A tryptophan on a helix marks this site on the target, a bacterial DUF2750 domain-containing protein. Around it lie hydrophobic side chains, several carboxylates and an acidic loop. The binder is a 119-residue nanobody, numbered sequentially along its chain rather than by an antibody scheme. All structures and binding effects here are computed, and none is measured.

Target sequence: MSEFAHDPSFQRFVEEAKTEGVVWTLADGEDLLVVESVEFEETDVMPFWSNKADAQAHCSDEWENYKPEAIPLDVFCEGWLKEMYDDGVLIGTNWDESLNGPEVEPRELLEALALLQ

Starting nanobody: QVQLQESGGGLVQAGGSLRLSCAASGYKIELLVMGWYRQAPGKEREFVAAILGGTNLDYADSVKGRFTISRDNAKNTVYLQMNSLKPEDTAVYYCAARGIFRRSPYDYWGQGTQVTVSS

Predicted complex (target, then binder):
């Protein structure tokens, strides 16, 4: 967690998620968007955004068929992050239009969100 | 392992309504993609509806506006409300599930419940 503590996009994700009580990812019908990590071999990353508009902005080009999917923050922390940990999936937090941004481990994101299990 | 049990099927007149239920055990449905499929005699199984998370609902064109998928996380149950039923809706309806991080195909299936719509 220490390596992302001062990253503005990560900090905004945490603050807005706690304020709004919801996080957003992308789905094409029943299929979630998953991409390959740029930092780690054979590792999947799921991007999430702290508001719908930012997620919607990525629904173009190769992702034109995806739509924002709202996940209540309690479900995200109590269920999704645990499943991502078990499956070795990282979280992209508030990636910009060029898909630049952190790839965060589920435990680190859970700690930053300060939600109890 | 996820176990799925459908209920609520039966015989209904055209224009009528039925509500199907799918009770899941062994896993929380909020961590699953839940779907309904149907199969009429002599035909291939076809997609009816699916629910992912809180806001992504998907429906086959043939049922849009007439069927509604929903879920009750406290009861670990998914529903299919079927209104304005037509004879061509006659089929065995299957509940299906897969993990949210697993791609198709669906890993878990119920036994099916018969829906018969008389003209």
């Amino acid at each position: 967690m220490s390596e992302f503590a001062h990253d503005p996009s990560f900090q905004r994700f945490v603050e807005e998620a706690k304020t709004e009580g919801v996080v957003w990812t992308l789905a094409d019908g029943e299929d979630l968007l998953v991409v390959e990590s740029v930092e780690f071999e054979e590792t999947d990353v799921m991007p999430f955004w702290s508001n719908k508009a930012d997620a919607q902005a990525h629904c173009s080009d190769e992702w034109e068929n995806y739509k924002p999917e709202a996940i209540p923050l309690d479900v995200f922390c109590e269920g999704w992050l645990k499943e991502m940990y078990d499956d070795g999936v990282l979280i992209g937090t508030n990636w910009d239009e060029s898909l630049n941004g952190p790839e965060v481990e589920p435990r680190e994101l859970l700690e930053a969100l300060a939600l109890l299990q | 392992q996820v176990q799925l049990q459908e209920s609520g099927g039966g015989l209904v007149q055209a224009g009528g309504s039925l509500r199907l239920s799918c009770a899941a055990s062994g896993y929380k449905i909020e961590l699953l993609v839940m779907g309904w499929y149907r199969q009429a005699p002599g035909k291939e199984r076809e997609f009816v509806a699916a629910i992912l998370g809180g806001t992504n609902l998907d429906y086959a064109d043939s049922v849009k506006g007439r069927f509604t998928i929903s879920r009750d996380n406290a009861k670990n149950t998914v529903y299919l409300q079927m209104n304005s039923l037509k004879p061509e809706d006659t089929a065995v309806y299957y509940c299906a599930a897969r993990g949210i991080f697993r791609r198709s195909p669906y890993d878990y299936w119920g036994q099916g419940t018969q829906v018969t719509v008389s003209s």

Each mutant is compared with the baseline, the best design so far. The first baseline is the starting nanobody, which cannot be placed on the target with confidence.

Adding G53N to the binder should make binding no different. This CDR2 position gains a small polar side chain, but the pose is uncertain before and after, leaving no contacts to interpret. Gly53 stays.

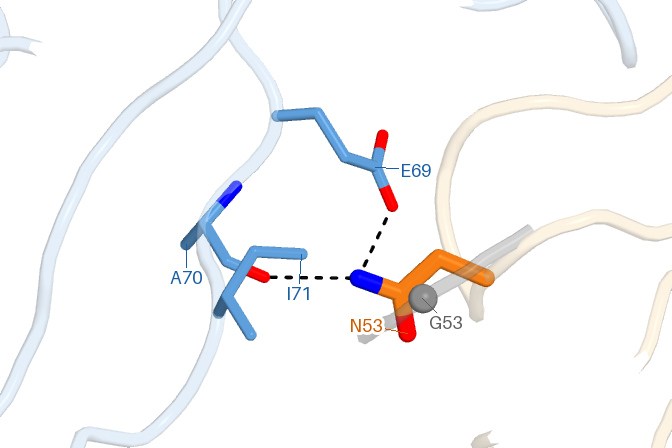
G53N near target Glu69, Ala70 and Ile71, with the old side chain in gray, the new one in orange and target residues in blue. Each close-up shows one of several predicted models, with close polar atoms joined by dashes; the text goes by what most predictions agree on, which may be fewer bonds.

If I had to sum up the prediction for F101L, it would be far better. The nanobody now takes a defined pose, with Leu101 of CDR3 lying against target Glu83, Met84, Asp87 and Val89 and making a backbone hydrogen bond to Glu83. Leucine probably fits a space that suits the larger, flat ring poorly. This mutant becomes the baseline.

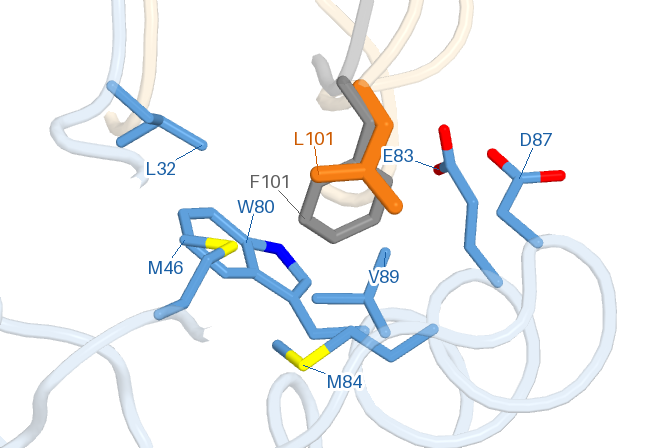
F101L among target Trp80, Glu83, Met84, Asp87 and Val89.

For K28P, the computed result is a loss of binding relative to the baseline. Lys28 in CDR1 forms a salt bridge with target Glu78, whereas proline finds no lasting contact. Losing the charge pair is the likely cost, and the substitution is dropped.

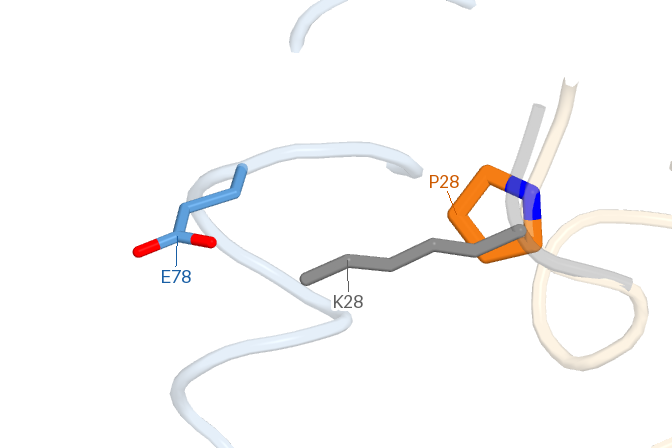
K28P beside target Glu78.

With I100W in place, the nanobody is expected to bind worse. Ile100 in CDR3 touches target Leu32, Trp80 and Glu83. Tryptophan keeps the last two and the backbone hydrogen bond to Glu83, but gives up Leu32. Binder Leu52 also comes away from target Leu32 and Trp80, and binder Leu101 from Val89, as though the bulky indole props the surfaces apart. Ile100 stays.

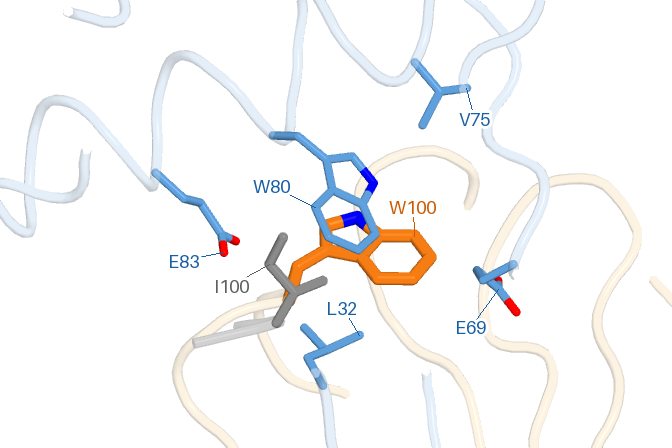
I100W with target Leu32, Trp80 and Glu83.

The binding prediction for E30I is a large loss. The binder's Glu30, in CDR1, rests on target Val75, and with isoleucine there the pose is no longer reliable. A hydrophobic residue might seem a natural partner for valine, so this contact does not explain the result. The glutamate is kept.

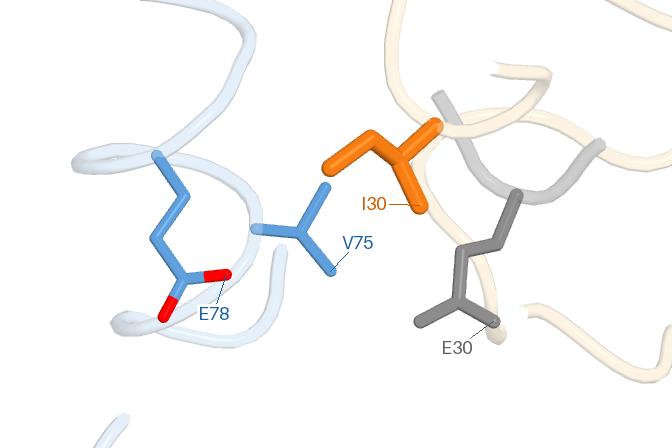
E30I near target Val75 and Glu78.

The modelled effect of L52I on binding is neutral. Either isomer at this CDR2 position sits against target Glu30, Leu32 and Trp80, suggesting that the patch cares little where the side chain branches. The baseline keeps Leu52.

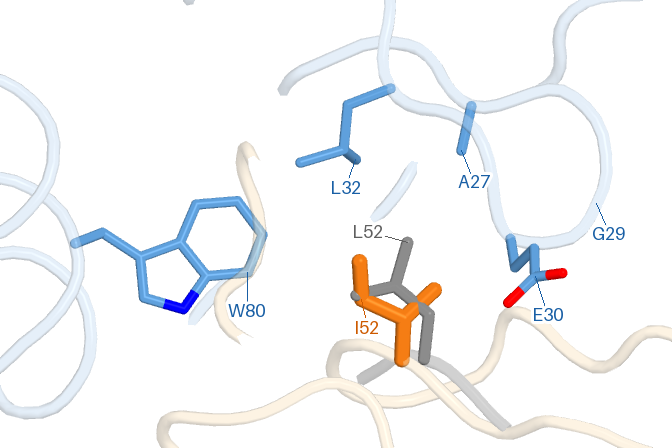
L52I with target Glu30, Leu32 and Trp80.

Adding K28T is predicted to make binding weaker. Threonine, short and uncharged, loses the salt bridge to target Glu78 and finds no stable replacement. Binder Leu31 also leaves target Val75, and binder Ile100 and Leu101 lose their backbone hydrogen bonds to Glu83. As with proline, the result suggests that the charge pair helps hold this pose, so lysine stays.

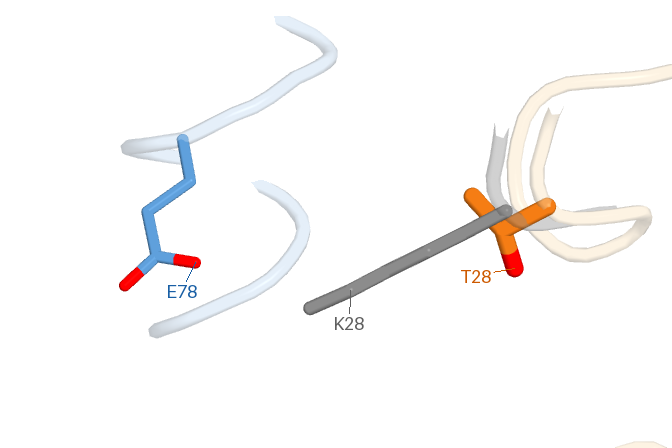
K28T beside target Glu78.

In a word, the forecast for T55S is neutral. Threonine and serine at this CDR2 position both just graze target Glu69, so the methyl group that distinguishes them seems to contribute little. Thr55 is retained.

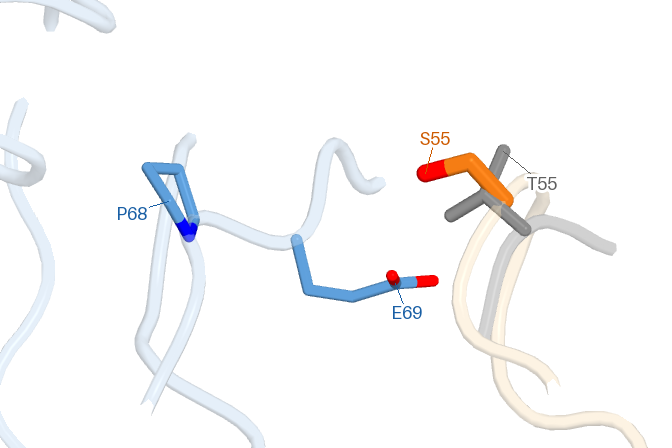
T55S near target Pro68 and Glu69.

For L101I, computed binding comes out level with the baseline. Isoleucine preserves the backbone hydrogen bond to target Glu83 and the packing against Glu83, Asp87 and Val89. Contact with target Met84 goes, as does a salt bridge from binder Arg98 to target Glu30, without evident cost. An aliphatic side chain of this size appears sufficient, and Leu101 stays.

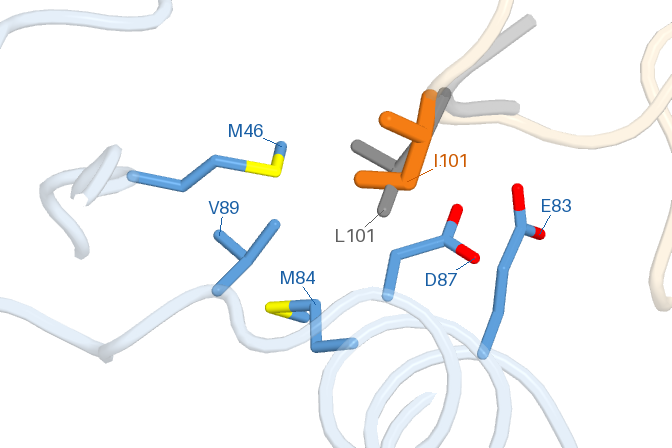
L101I among target Glu83, Met84, Asp87 and Val89.

With I29F in place, the nanobody is predicted to bind better. Neither side chain at this CDR1 position holds a contact with the target, so the effect is presumably indirect, perhaps through the shape of the loop. Binder Tyr27 gains a hydrogen bond to target Glu83, binder Leu31 trades Val75 for Trp80, and binder Asn56 settles against Ala27. In exchange, binder Leu52 leaves target Trp80 and binder Ile100 loses its backbone hydrogen bond to Glu83. Phe29 joins the baseline.

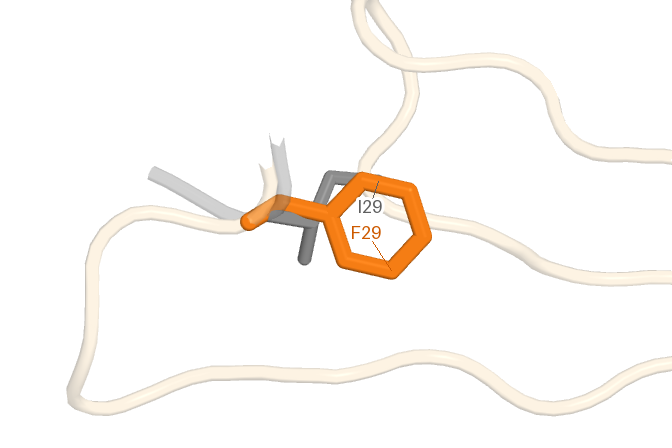
I29F, with no target residue near enough to be drawn.

The computed call for V33R is a large loss of binding. Val33 in CDR1 only brushes target Glu30, and arginine leaves the complex without a dependable pose. The nearby acid would seem to welcome a positive charge, but there may be no room for so long a side chain. Val33 stays.

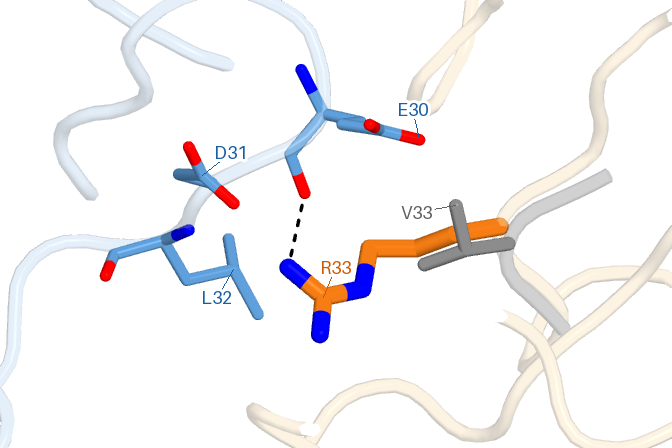
V33R beside target Glu30, Asp31 and Leu32.

The expected effect of E30F on binding is a large reduction. The binder's glutamate again starts against target Val75, and replacing it again makes the pose uncertain. Since aliphatic and aromatic replacements fare equally badly, its charge or flexibility may matter more than that packing suggests. The baseline is unchanged.

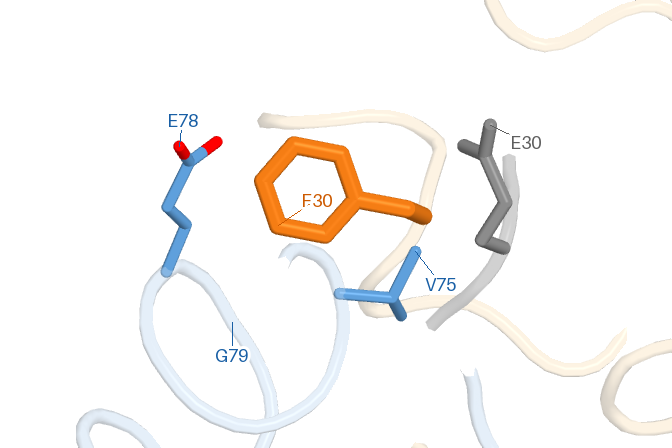
E30F near target Val75, Glu78 and Gly79.

Adding G53R is expected to make binding far weaker. The binder's Gly53 makes only glancing contact with target Glu69, and with arginine no trustworthy pose remains. The loop may need glycine's small size or backbone freedom. The neutral G53N result says little on this, because that baseline had no defined pose to lose. Gly53 is kept.

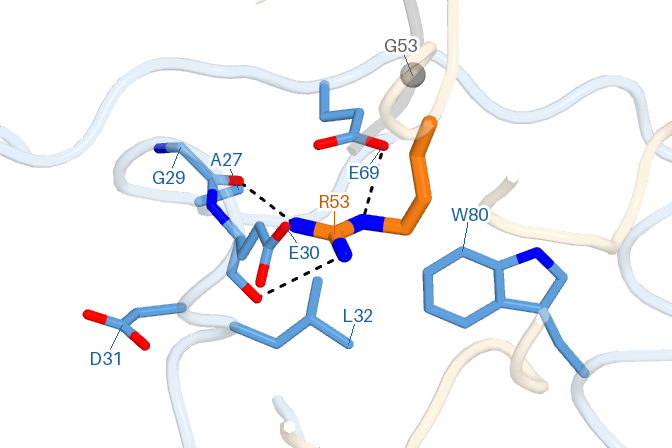
G53R with target Glu30, Leu32, Glu69 and Trp80.

My one-word summary of the prediction for D58R is better. Asp58 in CDR2 holds a negative charge close to target Glu30. Arginine instead forms salt bridges with target Asp28, Glu30 and Asp31, hydrogen-bonds to the Asp28 backbone and lies against Gly29. Turning repulsion into attraction probably accounts for the gain.

Elsewhere, binder Leu31 picks up target Glu83 and binder Val33 closes on target Glu30. That glutamate loses its bonds to binder Arg98 and Tyr106, while the binder's own Glu30 leaves target Val75. Arg58 is carried forward.

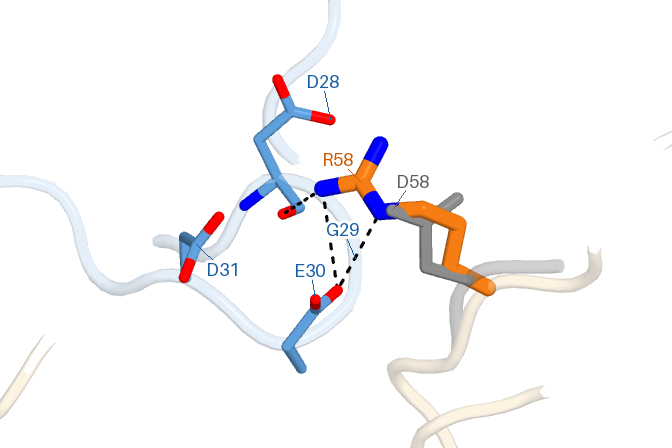
D58R with target Asp28, Gly29, Glu30 and Asp31.

For R103N, the modelled result is a loss of binding against the baseline. Arg103 in CDR3 hydrogen-bonds to the backbone of target Leu32, while asparagine makes no persistent contact. It is probably too short to reach, and it also removes a positive charge near the acidic loop. Arg103 stays.

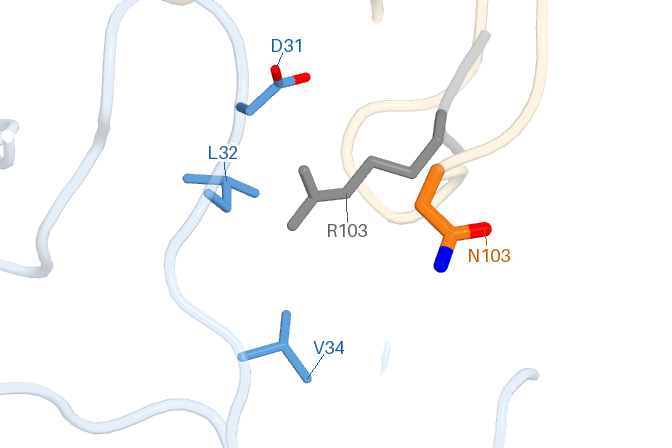
R103N near target Asp31, Leu32 and Val34.

With K28P placed in the present baseline, the nanobody is predicted to bind better. The binder's Lys28 now scarcely reaches target Glu78, so there is no salt bridge to sacrifice. Proline still has no regular partner, but binder Glu30 regains target Val75 and binder Thr55 adds a backbone hydrogen bond to Lys67, while binder Arg58 loses its bridge to Asp31. Proline may stiffen CDR1 in a useful shape, a benefit that could show only once the lysine is idle. The substitution is kept.

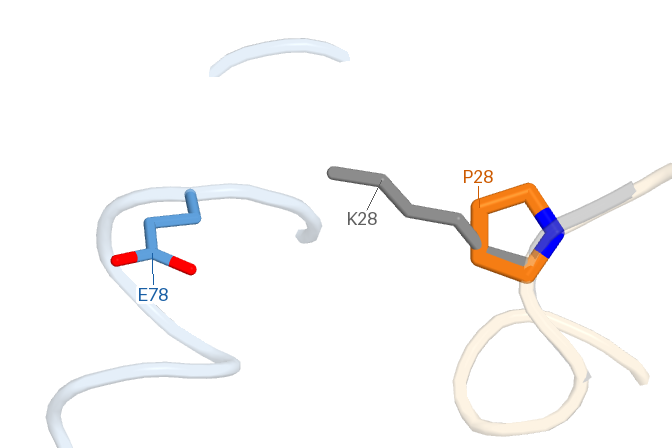
K28P shown with target Glu78.

The best design overall is K28P+I29F+D58R+F101L, which has a confidently modelled interface and is predicted to bind far better than the start.

Final nanobody: QVQLQESGGGLVQAGGSLRLSCAASGYPFELLVMGWYRQAPGKEREFVAAILGGTNLRYADSVKGRFTISRDNAKNTVYLQMNSLKPEDTAVYYCAARGILRRSPYDYWGQGTQVTVSS

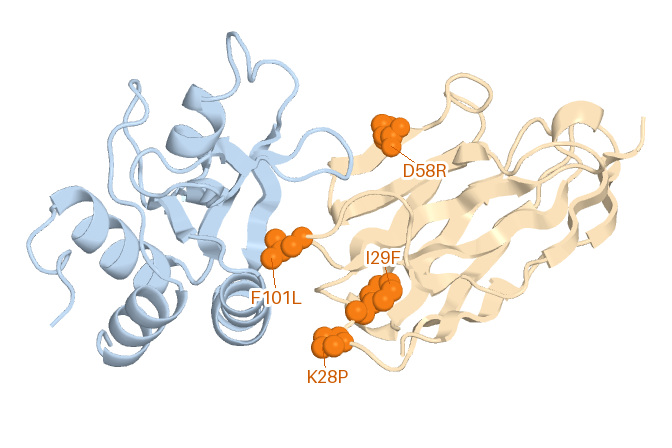
The whole final complex, with the target in pale blue, the binder in pale orange and the side chains that differ from the start as orange spheres.

For this target, the predictions favor medium-sized aliphatic side chains over the hydrophobic part of the site. Binder Leu31 and Ile100 cover target Trp80, binder Leu52 meets Leu32, and binder Leu101 lies against Met46, Glu83, Met84 and Asp87. Isoleucine serves about as well at 52 or 101. Around these, binder Tyr27 hydrogen-bonds to target Glu83, and binder Thr55 and Asn56 to the strand from Lys67 to Glu69.

Along the acidic loop they favor long, positive side chains, with binder Arg58 paired to target Glu30, binder Arg98 to Asp31, and binder Arg103 reaching the Leu32 backbone. In CDR1 they prefer phenylalanine at 29, although it holds no target contact. At 28 they prefer lysine while it bridges to target Glu78, and proline in the later background where that bridge is gone.

The changes they disfavor in the binder are aromatic bulk at 100 or 101, a hydrophobic replacement for Glu30, an acid at 58 and a short amide at 103. Arginine at 33 or 53 is also best avoided, since a nearby target carboxylate does not by itself make a position suitable for positive charge.